The binder covers a patch of the target, a GIY-YIG nuclease family protein from an unclassified Curtobacterium, where strands and loops lie beside a helix near the end of the chain. The binder is a nanobody (VHH), and residues are numbered sequentially along each chain, not by an antibody scheme. All structures and binding changes described here are computational predictions, not observations.

Target sequence: MPLSSDERKTYRVYALVDPTNGVPYYVGQTANTLANRRQDHVRKSGNTRKGTWVRGLLSNHLEPQIVLLEELTGHRRDAYEREAYWIRKLRDEGQPLLN

Starting binder sequence: QVQLQESGGGLVQAGGSLRLSCAASGSVFSNYMTTWYRQAPGKQREWVATMFPGDITAYASSVEGRFTLSRDNAKNTVYLQMNSLKPEDTAVYYCNLMGGSKKYWGQGTQVTVSS

Initially, the binder's framework residues Tyr37 and Trp47 cover the target loop around Asn21. In CDR2, Phe52 and Ile56 meet hydrophobic side chains, Pro53 lies against target Lys89, and Thr50 and Tyr59 form hydrogen bonds. Met33 in CDR1 rests on target Pro24 and Gln95, while CDR3 reaches target Glu93. Each step edits the incumbent, the best design so far, and is compared with it.

The first step is S101G in CDR3, and predicted binding strength is level with that of the incumbent. Ser101 has no persistent contact with the target, and glycine only grazes target Asp92 and Glu93. Removing the side chain appears to cost little, and the starting design remains the incumbent.

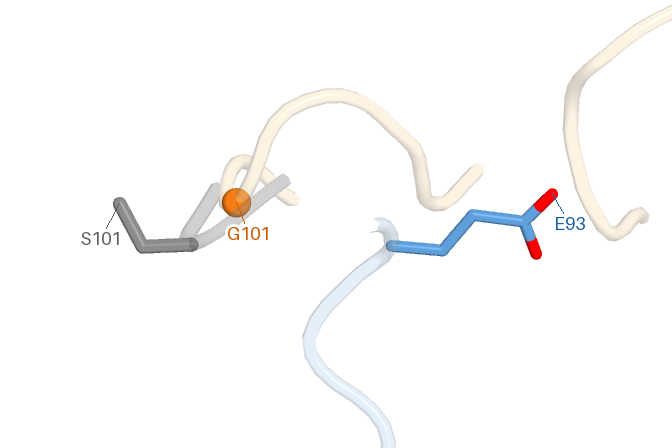
Close-up of S101G near target Glu93, with the old side chain gray, the new one orange and target residues blue. Only one of the repeated predictions is pictured each time, with dashes for its possible hydrogen bonds; the text goes by what most predictions agree on, which may be fewer bonds.

Once P53V is made in CDR2, the binder is expected to grip the target more loosely. Valine keeps proline's contact with target Lys89 and adds Glu93, but binder Phe52 loses target Val67. A branched side chain may sit awkwardly against the helix, offsetting the added contact. Pro53 stays.

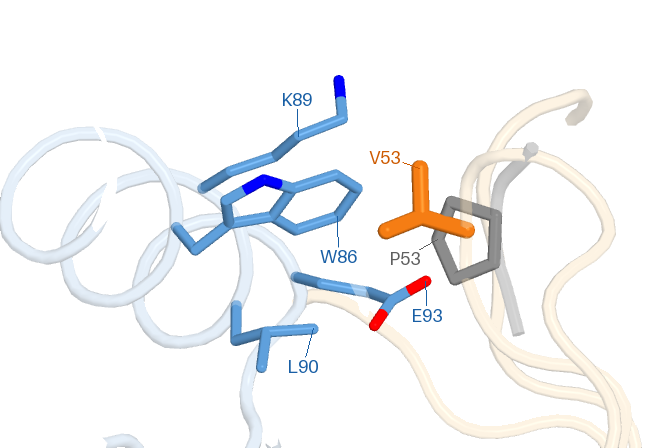
Close-up of P53V with target Trp86, Lys89, Leu90 and Glu93.

With G99F in CDR3, computed affinity increases. Gly99 brushes target Glu93, whereas phenylalanine has no lasting contact. Binder Met98 gains target Gly94, although Phe52 loses target Val67 and Gly100 loses its backbone hydrogen bond to Glu93. The benefit is presumably indirect, perhaps because replacing a flexible glycine restricts the loop. G99F is carried forward.

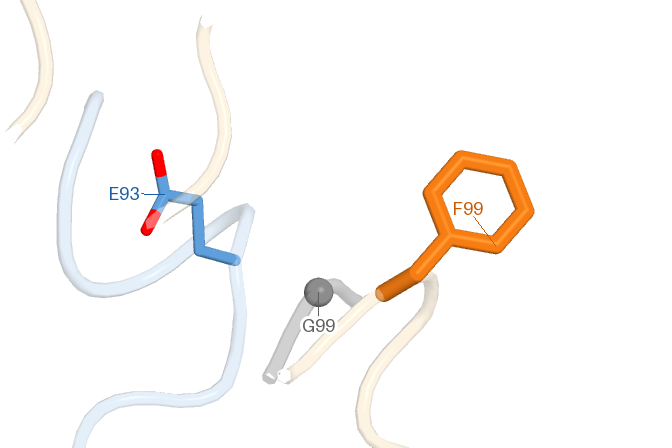
Close-up of G99F with target Glu93.

The binder bearing A58S in CDR2 is predicted to underperform the incumbent by a wide margin. Both residues only skim target Gln65 and Val67. However, binder Thr50 loses its hydrogen bond to the backbone of target Gly22, and Trp47 exchanges target Gln65 for Thr20. The added hydroxyl may disturb how this face of the binder sits, and the edit is dropped.

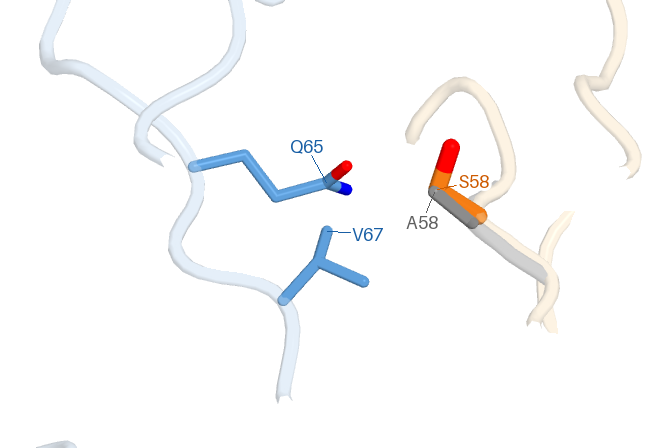
Close-up of A58S with target Gln65 and Val67.

Once T57I is made in CDR2, the modelled interaction is severely undermined. Threonine and isoleucine alike make only marginal contact with target Val67, and the one loss is some distance away, between binder Met98 and target Gly94. These contacts do not explain so large an effect. Thr57 is retained.

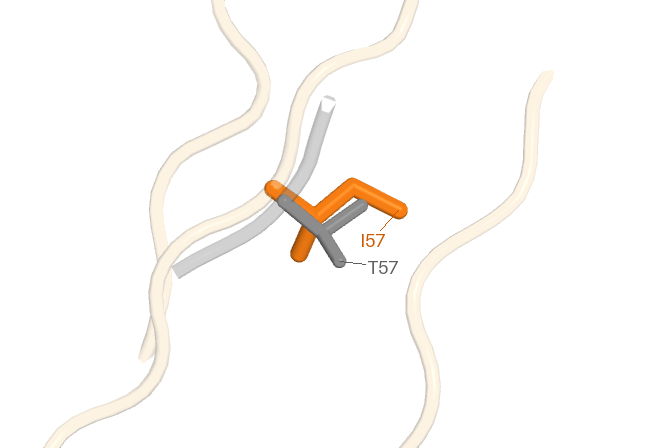
Close-up of T57I, with no target residue near enough to be drawn.

Predicted binding strength for the I56V variant, also in CDR2, is far lower than for the incumbent. Isoleucine reaches both Leu69 on a target strand and Trp86 on the helix; valine, one carbon shorter, keeps only Leu69. Binder Thr50 also loses its hydrogen bond to target Gly22. The longer side chain seems necessary to span this hydrophobic surface, and Ile56 stays.

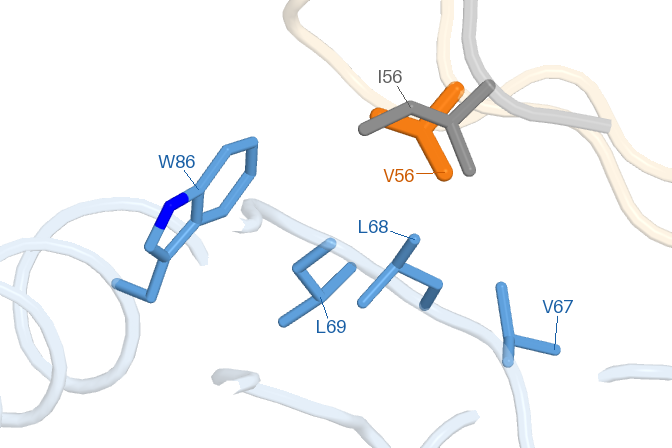
Close-up of I56V with target Val67, Leu68, Leu69 and Trp86.

Once A58G is made, the binder is expected to hold the target much more loosely. Glycine still grazes target Val67 but no longer Gln65. Binder Trp47 and Phe52 gain target Val17 and Val67, respectively, while the bond from Thr50 to target Gly22 is again lost. With serine also disfavored, alanine's methyl group may provide just the spacing required. The edit is discarded.

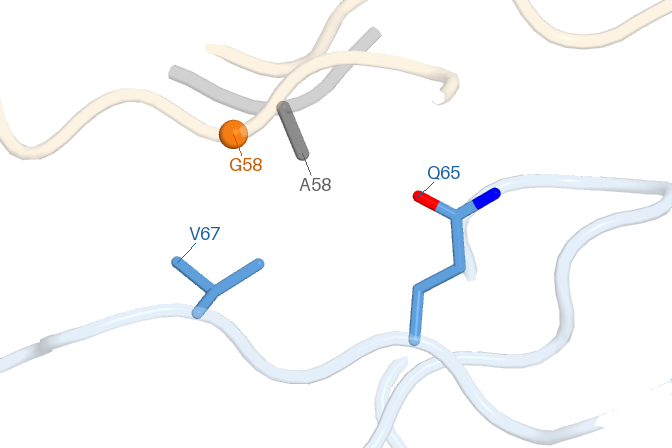
Close-up of A58G with target Gln65 and Val67.

The next step, M33S in CDR1, raises predicted affinity. Methionine lies against target Pro24 and Gln95; serine gives up those contacts and hydrogen-bonds to target Glu93 through both its backbone and its side chain. A short hydroxyl-bearing residue suits a carboxylate, and this polar pairing evidently outweighs the lost packing. The incumbent becomes M33S/G99F.

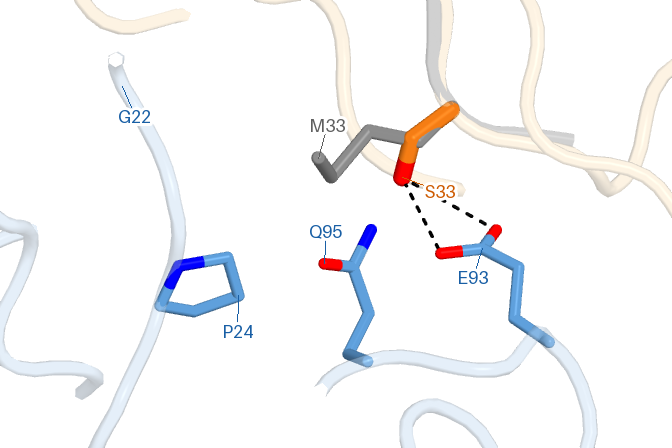
Close-up of M33S with target Gly22, Pro24, Glu93 and Gln95.

The binder bearing Y59Q in CDR2 performs like the incumbent in the predictions. Its hydrogen bond to target Gln65 comes from the binder's backbone, which glutamine supplies just as tyrosine does. The aromatic ring therefore seems to add little here. Without a gain, Tyr59 is kept.

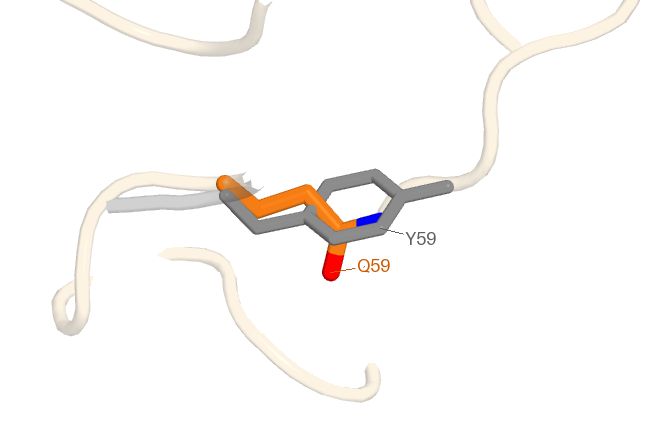
Close-up of Y59Q, with no target residue near enough to be drawn.

With A58P, the computed interaction is greatly weakened. Proline presses against target Val67, which alanine only skims, and binder Ser33 gains a hydrogen bond to target Gln95, but Pro53 loses the contact it now has with target Leu90. Proline's ring may distort the local backbone. Like the serine and glycine results, this suggests a close fit around alanine, which stays.

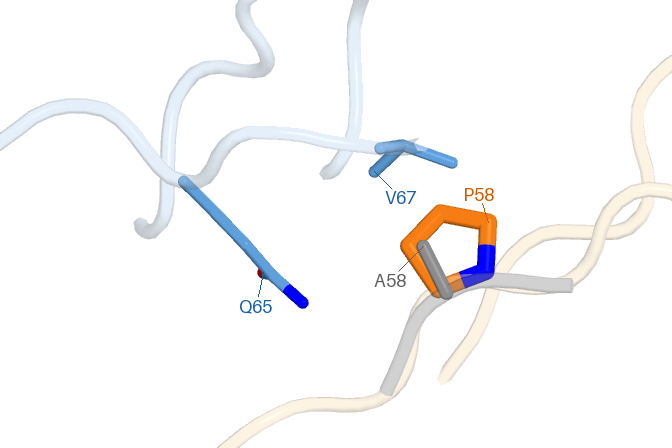
Close-up of A58P with target Gln65 and Val67.

Binding strength for the G100R variant in CDR3 is predicted to exceed that of the incumbent. Glycine brushes target Glu93, and arginine brushes both Asp92 and Glu93 without forming a persistent salt bridge. Longer-range attraction to these acidic residues is a plausible reason, as is a less flexible loop, but the contacts establish neither. The incumbent becomes M33S/G99F/G100R.

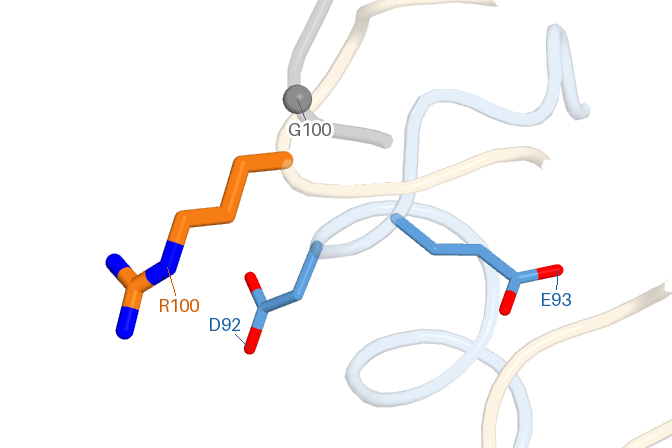
Close-up of G100R with target Asp92 and Glu93.

Once S33N is made, the binder is expected to grip the target far less tightly. Asparagine keeps the backbone hydrogen bond to target Glu93 but replaces serine's side-chain bond with simple packing. Binder Arg100 gains a backbone bond to Glu93, while Pro53 loses target Leu90 and Met98 loses Glu93. Polarity alone seems insufficient: serine's small size and hydroxyl placement probably matter. Ser33 remains.

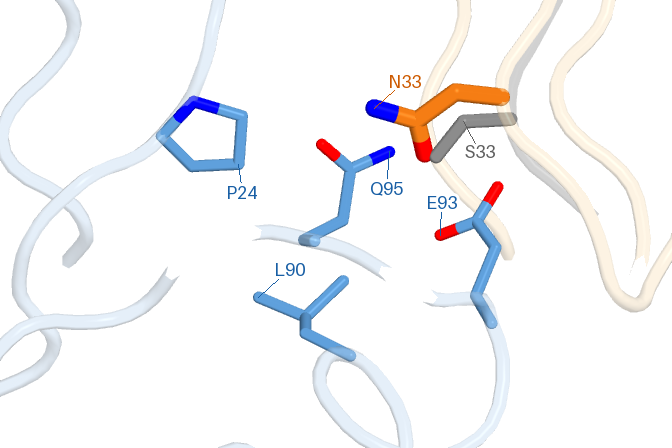
Close-up of S33N with target Pro24, Leu90, Glu93 and Gln95.

For K102R in CDR3, computed affinity matches that of the incumbent. Lysine and arginine both make only glancing contact with target Glu93. The edit conserves the positive charge at a peripheral position, which is consistent with the lack of effect, and it is not adopted.

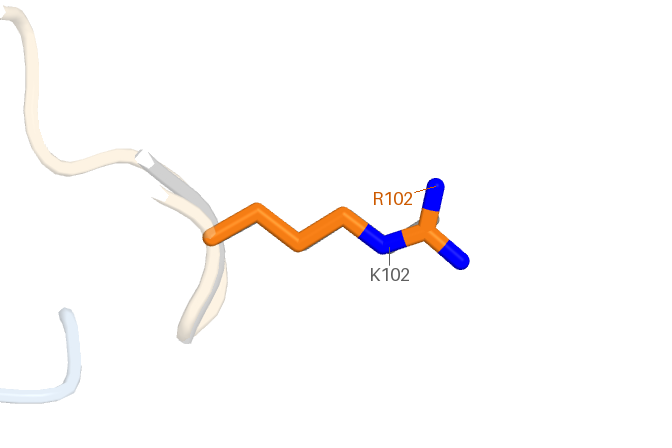
Close-up of K102R, with no target residue near enough to be drawn.

The binder bearing P53S is predicted to perform about as well as the incumbent. Proline's packing against target Lys89 and Leu90 gives way to hydrogen bonds with Lys89 and Glu93. Binder Trp47, Thr50 and Phe52 gain contacts, but Tyr32 loses its packing against Glu93 and Ser33 its bonds to that residue. Gains and losses appear to cancel, so Pro53 stays.

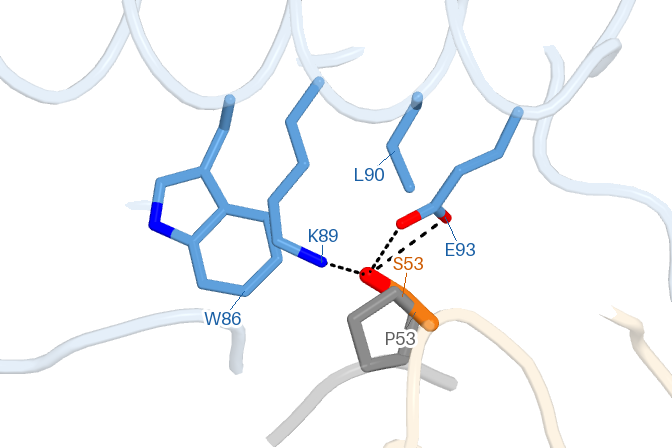
Close-up of P53S with target Trp86, Lys89, Leu90 and Glu93.

Once P53G is made, the modelled interaction is about as strong as before. Glycine surrenders proline's packing and forms a backbone hydrogen bond to target Glu93. Binder Tyr32 and Ser33 again lose their hold on Glu93, with Ser33 bonding to target Gln95 instead, and Trp47 and Thr50 gain target Thr20 and Gly22. Small residues seem to permit an equivalent arrangement, and the incumbent is unchanged.

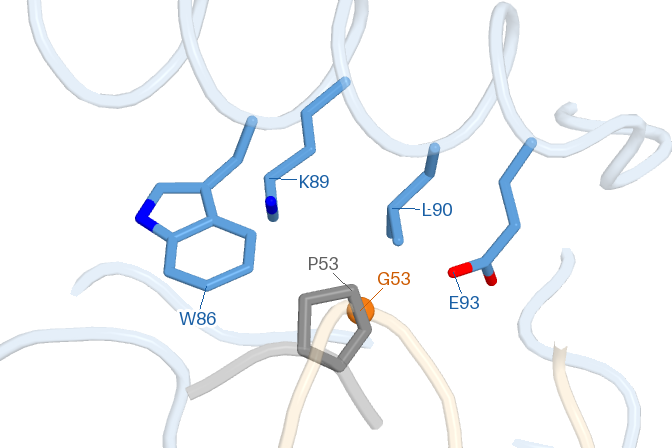
Close-up of P53G with target Trp86, Lys89, Leu90 and Glu93.

Predicted binding strength for the Y32H variant in CDR1 is on a par with the incumbent's. Tyrosine rests against target Glu93, whereas the smaller histidine ring scarcely reaches it. That packing apparently contributes little, though the edit offers no advantage and is set aside.

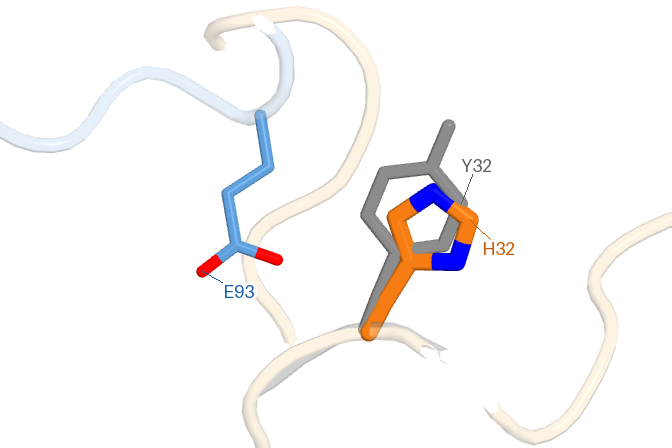
Close-up of Y32H with target Glu93.

With S101T, the binder is expected to grip the target about as tightly as the incumbent does. Ser101 by now forms a backbone-to-backbone hydrogen bond with target Glu93; threonine preserves it and adds contact with target Gly94. As with the earlier glycine, side-chain identity seems to matter little. Ser101 is kept.

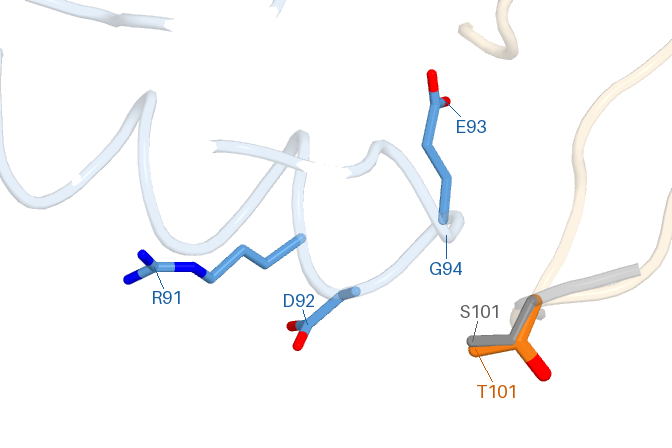
Close-up of S101T with target Arg91, Asp92, Glu93 and Gly94.

With P53R, computed affinity falls sharply. Arginine contacts target Lys89 and Glu93 and makes a backbone hydrogen bond to Glu93, but it loses Leu90 and brings its positive charge close to that of Lys89. Binder Tyr32, Met98 and Ser101 also lose interactions with Glu93. Repulsion probably compounds the crowding already suggested by valine, and the edit is rejected.

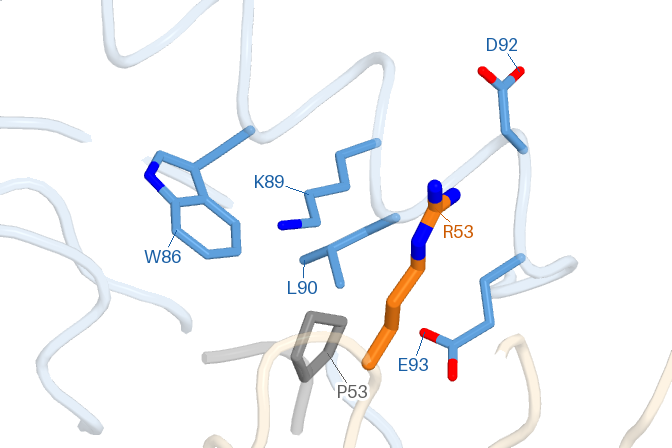
Close-up of P53R with target Trp86, Lys89, Leu90, Asp92 and Glu93.

The best design overall is M33S/G99F/G100R. It is predicted to bind far more strongly than the starting design, and its interface is modelled with confidence.

Final binder sequence: QVQLQESGGGLVQAGGSLRLSCAASGSVFSNYSTTWYRQAPGKQREWVATMFPGDITAYASSVEGRFTLSRDNAKNTVYLQMNSLKPEDTAVYYCNLMFRSKKYWGQGTQVTVSS

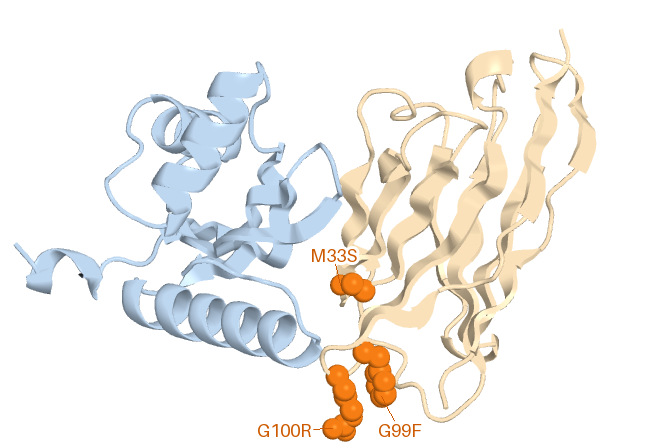
The final complex, with the target pale blue, the binder pale orange and the side chains that differ from the start shown as orange spheres.

The predictions favor a binder that combines hydrophobic coverage of the target's strands with polar contacts around target Glu93. Binder Ile56 spans target Leu69 and Trp86, and needs more reach than valine offers. Binder Phe52 covers target Val17 and Pro24, while Tyr37 and Trp47 hold the loop around target Asn21, although these aromatic residues are not varied here. At Glu93, the preferred partner is a small hydroxyl at binder position 33, accompanied by Met98 and the backbone of position 101. Phenylalanine at 99 and arginine at 100 are favored over glycine despite little direct contact.

Binder position 53 suits proline, serine or glycine, whereas valine is disfavored and arginine, with its charge beside target Lys89, much more so. The predictions also argue against asparagine at 33, isoleucine at 57, and serine, glycine or proline in place of Ala58, showing that positions with only marginal contact can still be restrictive. Binder positions 32, 59, 101 and 102 tolerate the edits tried, with no predicted gain.